Engineer: The target is bacterial acetylglutamate kinase: MSNKKNIIMNFGNPPGLDDLQVMAEELLDNLPDELQDYVEDLAVILENFPDDTVKLDLNVEDDYDLLGYYSCAKQLSPGIKKKEAEGEDTLILYRRPILDLWAEEEMDLSSLVRQIMIEEIGSHFEFSDEDIEDMIEIHHQGLL

The starting minibinder is: SMNLTEEEREEIEEEISKLVKQYKKLAVEFLDYVDENGYGDKEVVKKYQDDLAEIKRKIFALEALLQ

Predicted complex (target, then binder):
């Protein structure tokens, strides 16, 4: 139990969707207390890139500009095809944009994914920018 | 950690940062290769893996000096 801070991603086997899925699920279970009641039934899904539907919905042209997308089971926009109103909310994380950002930043991958998750979830539930920053700043991780 | 001055500690931290950037650049190059080709060419794969492991060893050695 003693050497958890030495868990560093081994890019001799680059992370696939399944590897990031496991990481994101563990992060979801350990998000700050302020978010726990909001994510109780949240599913997390990894995809390589946003699809065209998501990009049109968010008015995004560059695949790499979108790191995640909170898909609400109940859609609030009038006149647009409803998502499953009674299904589970889903947080989609985009593998390639995230890994490309990770390579340019000084953050380890786990901390970056955690930050993205907190930002997407916190924004969706209308937490203040200050609360979101406070939740992110409590966390730190290793080198990679 | 050892009896490092603040200046020596900063120099080690800067070298670690440089090596981490090198690791990440190479990691994304290998990721691109694997996404396009899988693990098909054993010599290419092994070279990427060996180079990444060497950079990682250097990072860990420097990190140990800060402990």
């Amino acid at each position: 139990m003693s050497n958890k801070k030495n868990i560093i991603m081994n890019f001799g086997n680059p992370p696939g969707l399944d590897d990031l899925q496991v990481m994101a699920e563990e992060l979801l279970d350990n998000l700050p207390d302020e978010l726990q009641d909001y994510v109780e039934d949240l599913a997390v899904i990894l995809e390589n890139f946003p699809d065209d539907t998501v990009k049109l919905d968010l008015n995004v042209e560059d695949d790499y500009d979108l790191l995640g997308y909170y898909s609400c089971a109940k859609q609030l926009s009038p006149g647009i095809k409803k998502k499953e109103a009674e299904g589970e909310d889903t947080l989609i994380l985009y593998r390639r944009p995230i890994l490309d950002l990770w390579a340019e930043e000084e953050m380890d991958l786990s901390s970056l994914v955690r930050q993205i998750m907190i930002e997407e979830i916190g924004s969706h539930f209308e937490f203040s920018d200050e609360d979101i920053e406070d939740m992110i700043e409590i966390h730190h991780q290793g080198l990679l | 950690s050892m009896n490092l001055t603040e200046e020596e500690r900063e120099e080690i931290e800067e070298e670690i940062s440089k090596l981490v950037k090198q690791y990440k650049k190479l990691a994304v190059e290998f990721l691109d290769y694997v996404d396009e080709n899988g693990y098909g060419d054993k010599e290419v794969v092994k070279k990427y893996q060996d180079d990444l492991a060497e950079i990682k060893r250097k990072i860990f050695a420097l990190e140990a000096l800060l402990q």

Analyst: Every structure and every effect on binding here is computed from a predicted interface, not measured.

Engineer: The first step is p.Tyr23Phe+p.Leu31Lys+p.Leu52Gln. Binder Tyr23 hydrogen-bonds to the target's Phe11 backbone and touches Phe11 and Leu144. Leu31 rests on target Pro14, Arg96 and Leu99, and Leu52 on Phe11. How does the variant stack up against the starting design?

Analyst: Far behind in predicted binding, with no reliable placement. Losing a hydroxyl, putting lysine near an arginine and making a hydrophobic contact polar could each contribute.

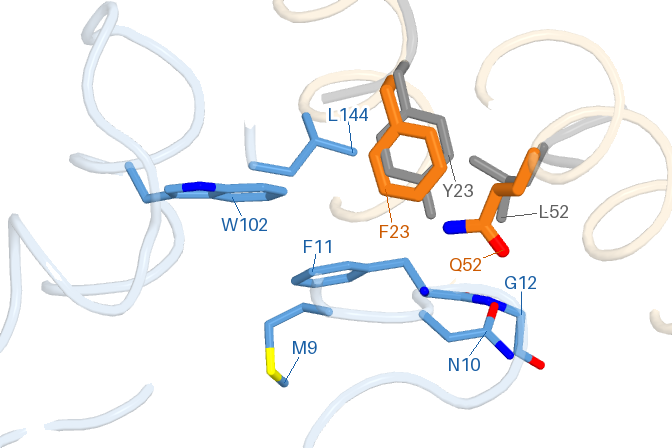
The changes p.Tyr23Phe+p.Leu52Gln, overlaid on the earlier pose near target Phe11 and Leu144, with old side chains gray, new ones orange and target residues blue. Each close-up shows one of several predicted models, with close polar atoms joined by dashes; the text follows the consensus of the predictions, so the two can differ.

Engineer: In p.Asp32Glu+p.Gln49Leu+p.Lys56Leu, binder Asp32 starts out salt-bridged to target Arg96, Gln49 bonds to the Gly12 backbone, and Lys56 grazes Ile8, Met9 and Asn10. Is this a better binder?

Analyst: No, it is predicted to be much poorer, and the pose shifts. Glu32 keeps the bridge and bonds to target Tyr64, but approaches the like-charged Asp100. Leu56 meets target Ile8, while Leu49 cannot make glutamine's hydrogen bond. Repulsion and that lost bond are plausible costs.

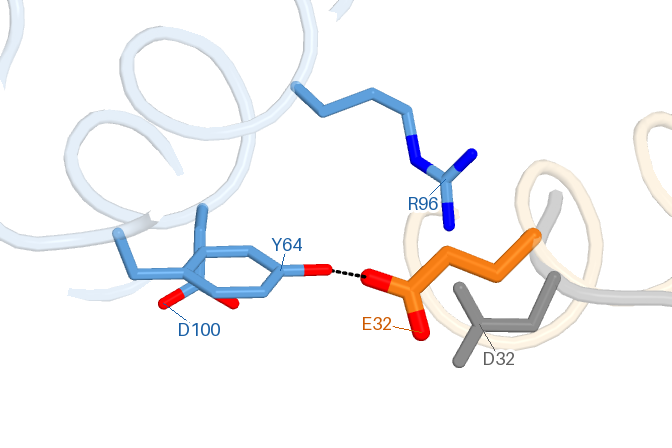
The change p.Asp32Glu beside target Tyr64, Arg96 and Asp100.

Engineer: Binder Lys24 bonds to the backbones of target Trp102, Glu105 and Met107, Lys56 has only those glancing contacts, and Glu63 touches target Leu143. How would p.Lys24Val+p.Lys56Val+p.Glu63Arg change the interaction?

Analyst: It would weaken it greatly, by prediction, and the binder moves. Val24 still touches target Trp102 and Ala103, Val56 meets Phe11, and Arg63 hardly reaches Leu143. Losing Lys24's amine, which suits the exposed carbonyls at a helix end, is a likely cause, though it is not isolated.

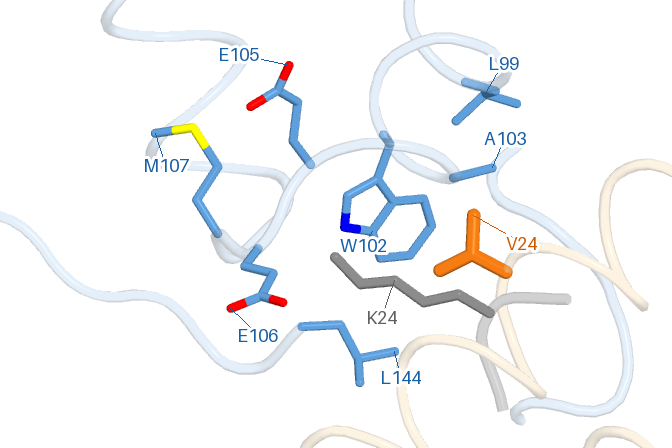
The change p.Lys24Val near target Trp102, Glu105 and Met107.

Engineer: Is p.Lys21His+p.Phe30Met+p.Leu31Ala predicted to be an improvement? On the binder's first helix, Lys21 pairs with target Glu106, Phe30 covers Gly12 and Pro14, and Leu31 sits against Pro14, Arg96 and Leu99.

Analyst: Yes, an improvement, and it becomes the parent, the design that later changes build on. His21 only brushes target Ala103, while Met30 and Ala31 both touch Pro14. Binder Lys25 gains a salt bridge to target Glu104, and Val28 reaches Leu99, though some Phe11 contacts go. Less bulk may let the helix settle differently, but no single change can take the credit.

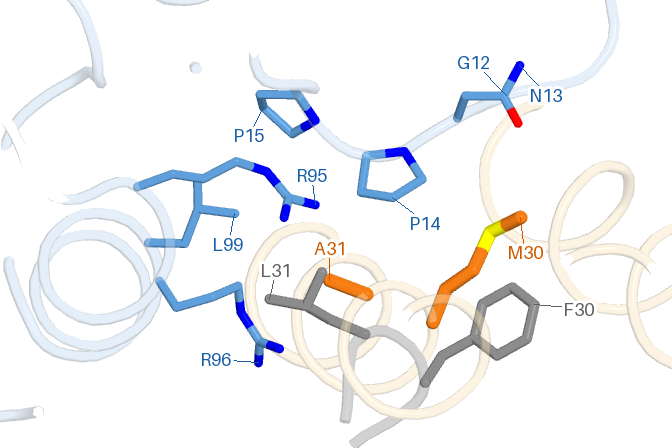
The changes p.Phe30Met+p.Leu31Ala around target Pro14, Arg96 and Leu99.

Engineer: Arg57, on the binder's second helix, has no lasting target contact. What does p.Arg57Val do to binding?

Analyst: Nothing notable; predicted binding holds steady and the parent stays. Val57 makes no lasting contact either, which probably explains the tolerance.

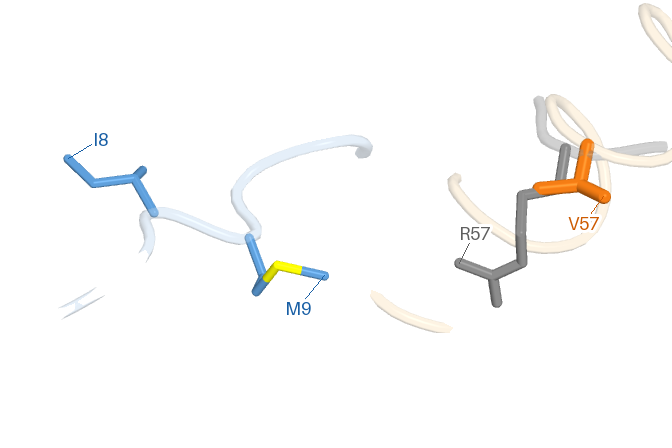
The change p.Arg57Val, with target Ile8 and Met9.

Engineer: Binder Ala27 touches target Trp102, Ala31 touches Pro14, and Asp32 pairs with Arg96. How does p.Ala27Val+p.Ala31Phe+p.Asp32His compare with the parent?

Analyst: It falls far behind, and the prediction finds no dependable binding position. A ring at 31 may crowd the interface, and histidine lacks the negative charge that suits target Arg96.

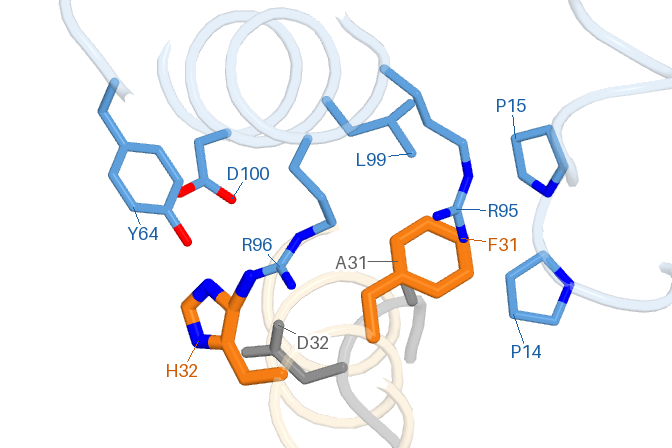
The changes p.Ala31Phe+p.Asp32His near target Pro14, Arg95 and Arg96.

Engineer: Does p.Val28Met+p.Asp32Glu+p.Arg57Leu make a better binder? Binder Val28 rests on target Leu99, Asp32 bridges to Arg96, and Arg57 is free of the target.

Analyst: No, a much poorer one in the model. Met28 spreads over target Arg96, Leu99 and Asp100, Glu32 keeps the bridge, and Leu57 stays clear. Binder Tyr23, Gln49 and Lys56 each lose a contact, so the longer side chains at 28 and 32 may disturb the fit elsewhere.

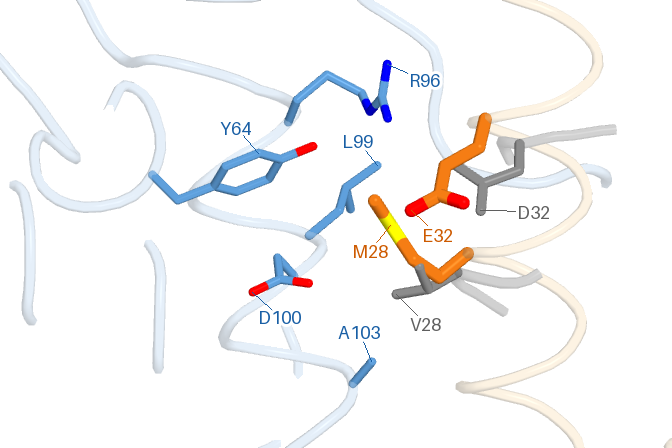
The changes p.Val28Met+p.Asp32Glu against target Arg96, Leu99 and Asp100.

Engineer: How would p.Ala31Tyr+p.Asp32Glu+p.Phe60Leu affect the interaction? Binder Ala31 and Asp32 meet target Pro14 and Arg96, and Phe60, on the second helix, lies against Ile8 and Leu143.

Analyst: It is expected to weaken it severely, leaving the complex's arrangement uncertain. Tyrosine may be too large for position 31, and leucine may fill less of the hydrophobic space at 60.

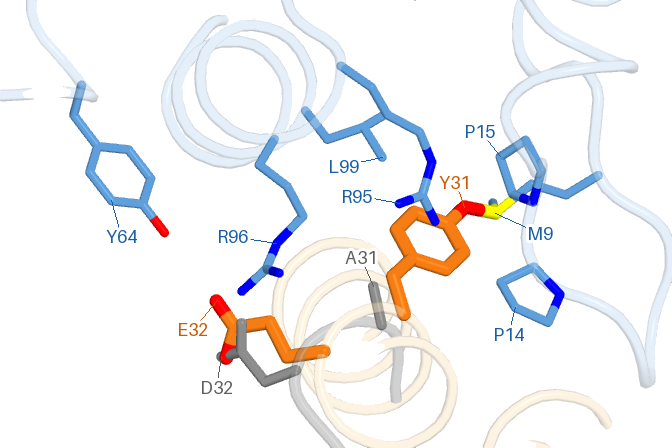
The changes p.Ala31Tyr+p.Asp32Glu near target Pro14, Arg95 and Arg96.

Engineer: Binder Val28, Met30 and Leu52 touch target Leu99, Pro14 and Gly12, respectively. Would p.Val28Lys+p.Met30Ile+p.Leu52Ile improve on the parent?

Analyst: No, it is a large predicted setback. Lys28 leaves target Leu99 for Asp100 and Ala103, Ile30 keeps Pro14, and Ile52 moves to Asn13. Binder Lys25 loses its salt bridge and Gln49 its hold on target Gly12 and Asn13. Those losses, with the missing Leu99 contact, may explain it.

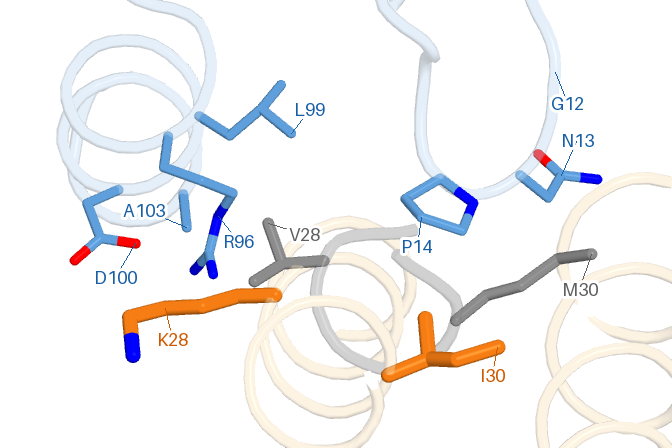
The changes p.Val28Lys+p.Met30Ile near target Pro14, Asp100 and Ala103.

Engineer: What does p.Ala31Met alone do, given that binder Ala31 touches just target Pro14?

Analyst: It weakens predicted binding. Met31 adds contacts with target Arg95, Arg96 and Leu99, but the binder loses Lys25's bridge to Glu104 and Val28's contact with Leu99. That resembles the starting design with Leu31, suggesting that bulk here prevents the more favorable seating.

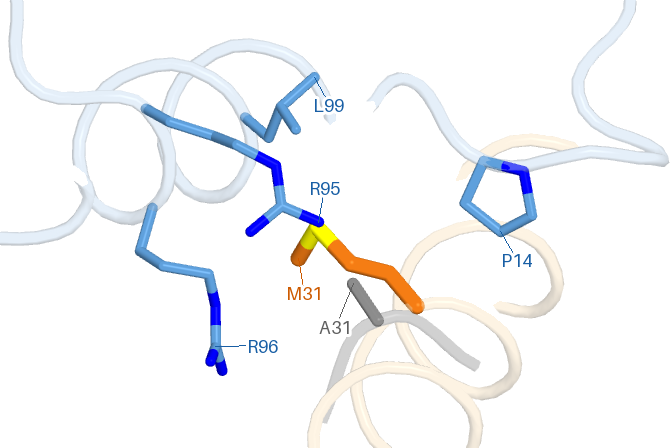
The change p.Ala31Met among target Pro14, Arg95, Arg96 and Leu99.

Engineer: Binder Val28 meets target Leu99, Ile59 skims Leu143 and Leu144, and Phe60 lies on Ile8 and Leu143. Where does p.Val28Ala+p.Ile59Ala+p.Phe60Trp stand against the parent?

Analyst: Far behind, with no trustworthy pose predicted. The alanines remove hydrophobic surface and tryptophan may not fit at 60, but their effects cannot be separated.

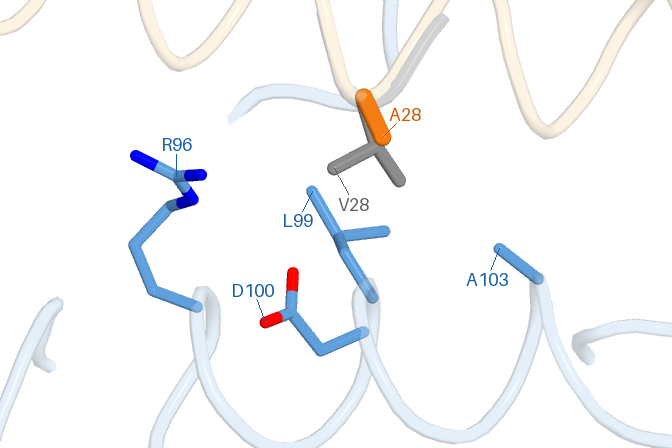
The change p.Val28Ala, overlaid on the earlier pose near target Leu99 and Ala103.

Engineer: Is p.Val28Tyr+p.Arg57Phe+p.Phe60Ile a better binder? Again, binder Val28 touches target Leu99, Phe60 touches Ile8 and Leu143, and Arg57 has no steady partner.

Analyst: No, it is predicted to be far poorer. Tyr28 bonds to target Tyr64 and covers Leu99, Asp100 and Ala103, but neither Phe57 nor Ile60 holds a contact. Losing the ring's reach at 60 may outweigh the additions, or Tyr28 may itself be too bulky.

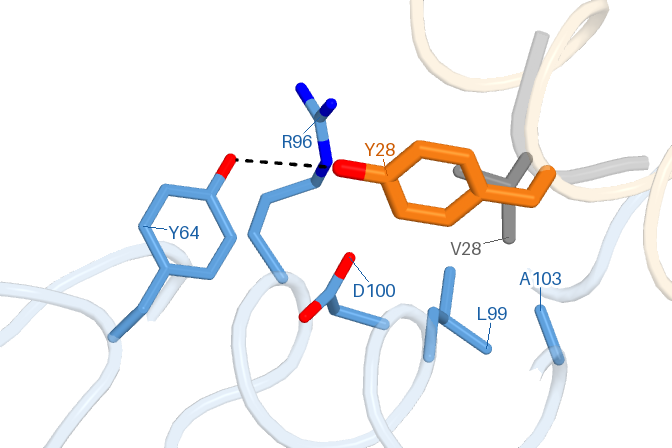
The change p.Val28Tyr beside target Tyr64, Leu99, Asp100 and Ala103.

Engineer: Binder Ala27, Met30 and Leu52 sit against target Trp102, Pro14 and Gly12. How would p.Ala27Val+p.Met30Leu+p.Leu52His alter the interaction?

Analyst: It likely wouldn't, by prediction, so the parent stays. Val27 touches target Phe11, Pro14 and Trp102, Leu30 keeps Pro14, and His52 grazes Phe11. New hydrogen bonds elsewhere may offset lost packing on target Trp102, Leu143 and Leu144. Valine at 27 can evidently be accommodated, at least in this combination.

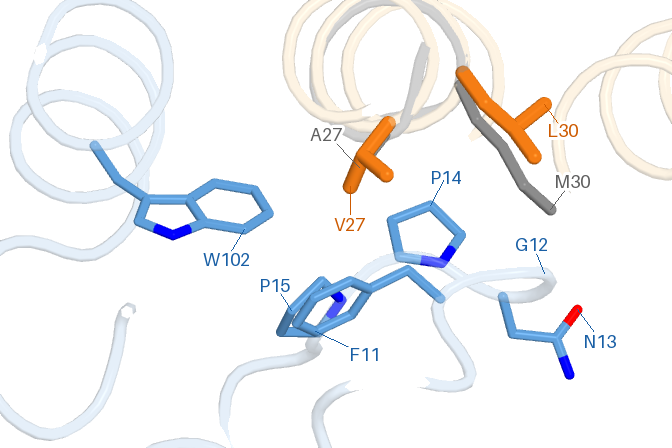
The changes p.Ala27Val+p.Met30Leu near target Phe11, Pro14 and Trp102.

Engineer: Binder Glu63 leans on target Leu143. Is p.Glu63Asp expected to be an improvement?

Analyst: No, roughly equal, and it is not carried forward. Asp63 still touches target Leu143, and binder Ile59 now does too. This contact apparently doesn't need the longer side chain.

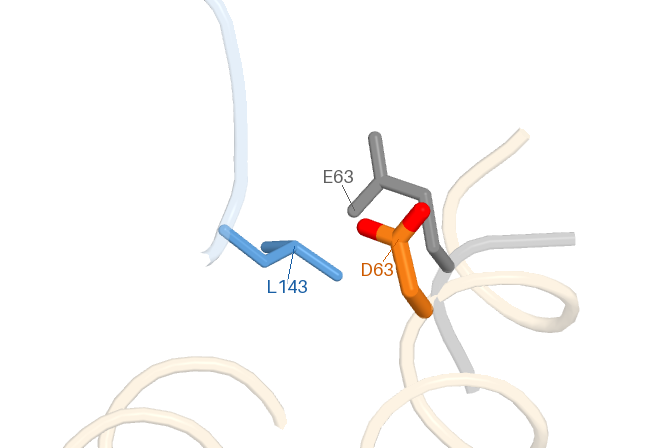
The change p.Glu63Asp next to target Leu143.

Engineer: Binder Gln49 touches target Gly12 and hydrogen-bonds to Asn13. What does p.Gln49His do?

Analyst: It weakens binding in the model. His49 bonds to both target Asn13 and the Gly12 backbone, so the contacts don't readily explain the drop. Flexible glutamine may simply suit this loop better than a rigid ring.

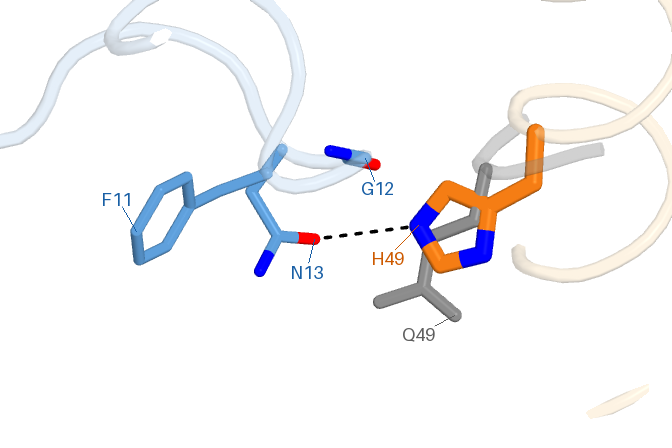
The change p.Gln49His beside target Phe11, Gly12 and Asn13.

Engineer: Binder Lys25 pairs with target Glu104, Ala27 touches Trp102, and Ala31 touches Pro14. How does p.Lys25Ala+p.Ala27Arg+p.Ala31Gln measure up?

Analyst: Far behind the parent in the prediction, with no convincing docked arrangement. It removes a salt bridge and puts long polar side chains against nonpolar rings, either of which could be costly.

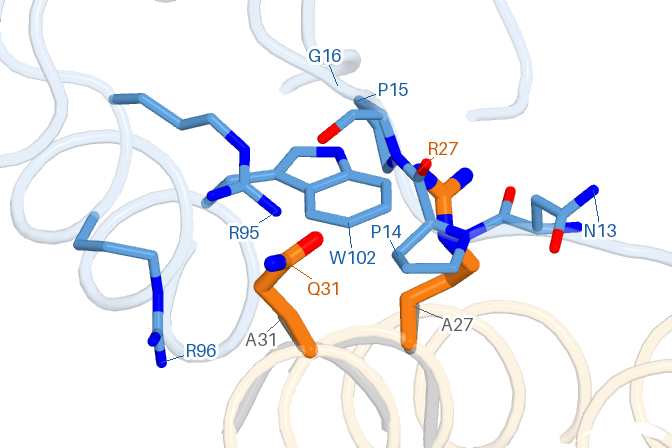
The changes p.Ala27Arg+p.Ala31Gln near target Pro14, Arg95 and Trp102.

Engineer: Binder Val20 rests on Leu144, the target's last residue. Does p.Val20Trp give a better binder?

Analyst: No, a poorer one, as modelled. Trp20 still touches target Leu144, but binder Tyr23 and Lys56 lose it, and Lys25's salt bridge goes. The large ring probably displaces its neighbors without adding a partner.

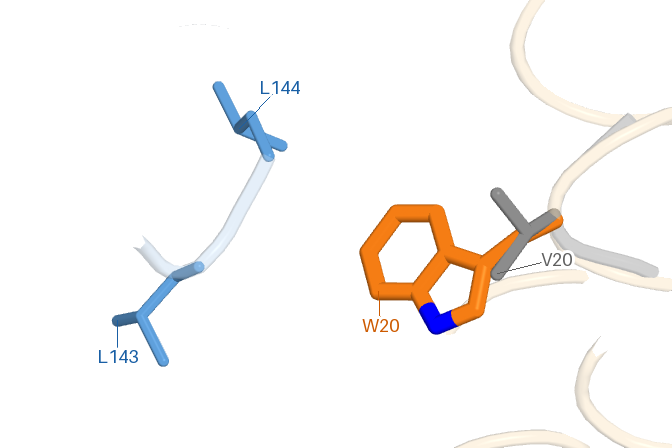
The change p.Val20Trp by target Leu143 and Leu144.

Engineer: Binder Ala27 touches only target Trp102. How would p.Ala27Met change the interaction?

Analyst: It would strengthen it, according to the prediction, and this becomes the parent. Met27 spans target Asn13, Pro14 and Trp102. Binder His21 gains a bond to the target's Ala103 backbone and Tyr39 meets Asn13, while Tyr23, Gln49 and Lys56 each give up a contact. Flexible, nonpolar methionine probably fills the space between the target's loop and helix.

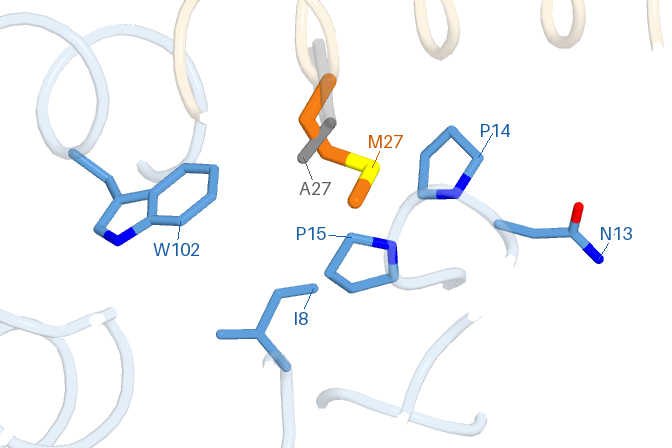
The change p.Ala27Met among target Asn13, Pro14 and Trp102.

Engineer: Which design is best overall?

Analyst: The one carrying p.Lys21His+p.Ala27Met+p.Phe30Met+p.Leu31Ala, predicted to bind far better than the start, with a confidently modelled interface: SMNLTEEEREEIEEEISKLVHQYKKLMVEMADYVDENGYGDKEVVKKYQDDLAEIKRKIFALEALLQ

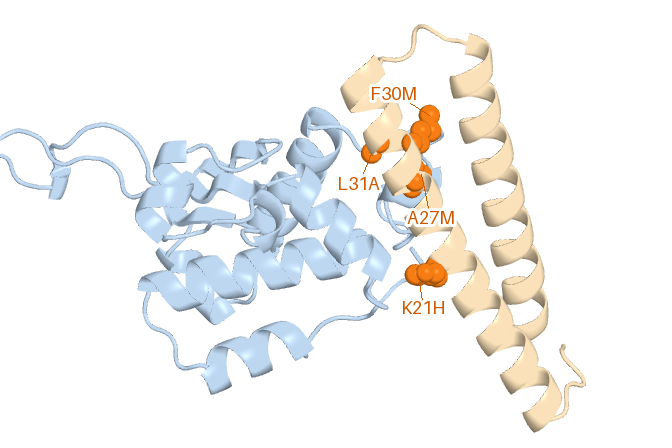
The final complex, with the target pale blue, the binder pale orange and side chains that differ from the start as orange spheres.

Engineer: What does this target want from a binder?

Analyst: The predictions favor a first helix with methionine at 27 against target Pro14 and Trp102, small alanine at 31, and compact valine at 20 against Leu144. Single changes support those three choices, and glutamine at 49 beside target Asn13.

With less direct evidence, they favor keeping binder Lys24 on the target's backbone carbonyls, Lys25 opposite Glu104, and Asp32 and Asp35 facing Arg96, with Asp35 also reaching Arg95. Nonpolar contacts come from binder Tyr23 on target Leu144, Val28 on Leu99, Met30 on Pro14, and Phe60 on Met9 and Leu143. Position 57 tolerates valine, and 63 aspartate.

They argue against bulk at 20 or 31, histidine at 49 and, more tentatively, replacing Val28 or Phe60 or lengthening Asp32. Extra contacts at one position are a poor guide when they come at the expense of the surrounding fit.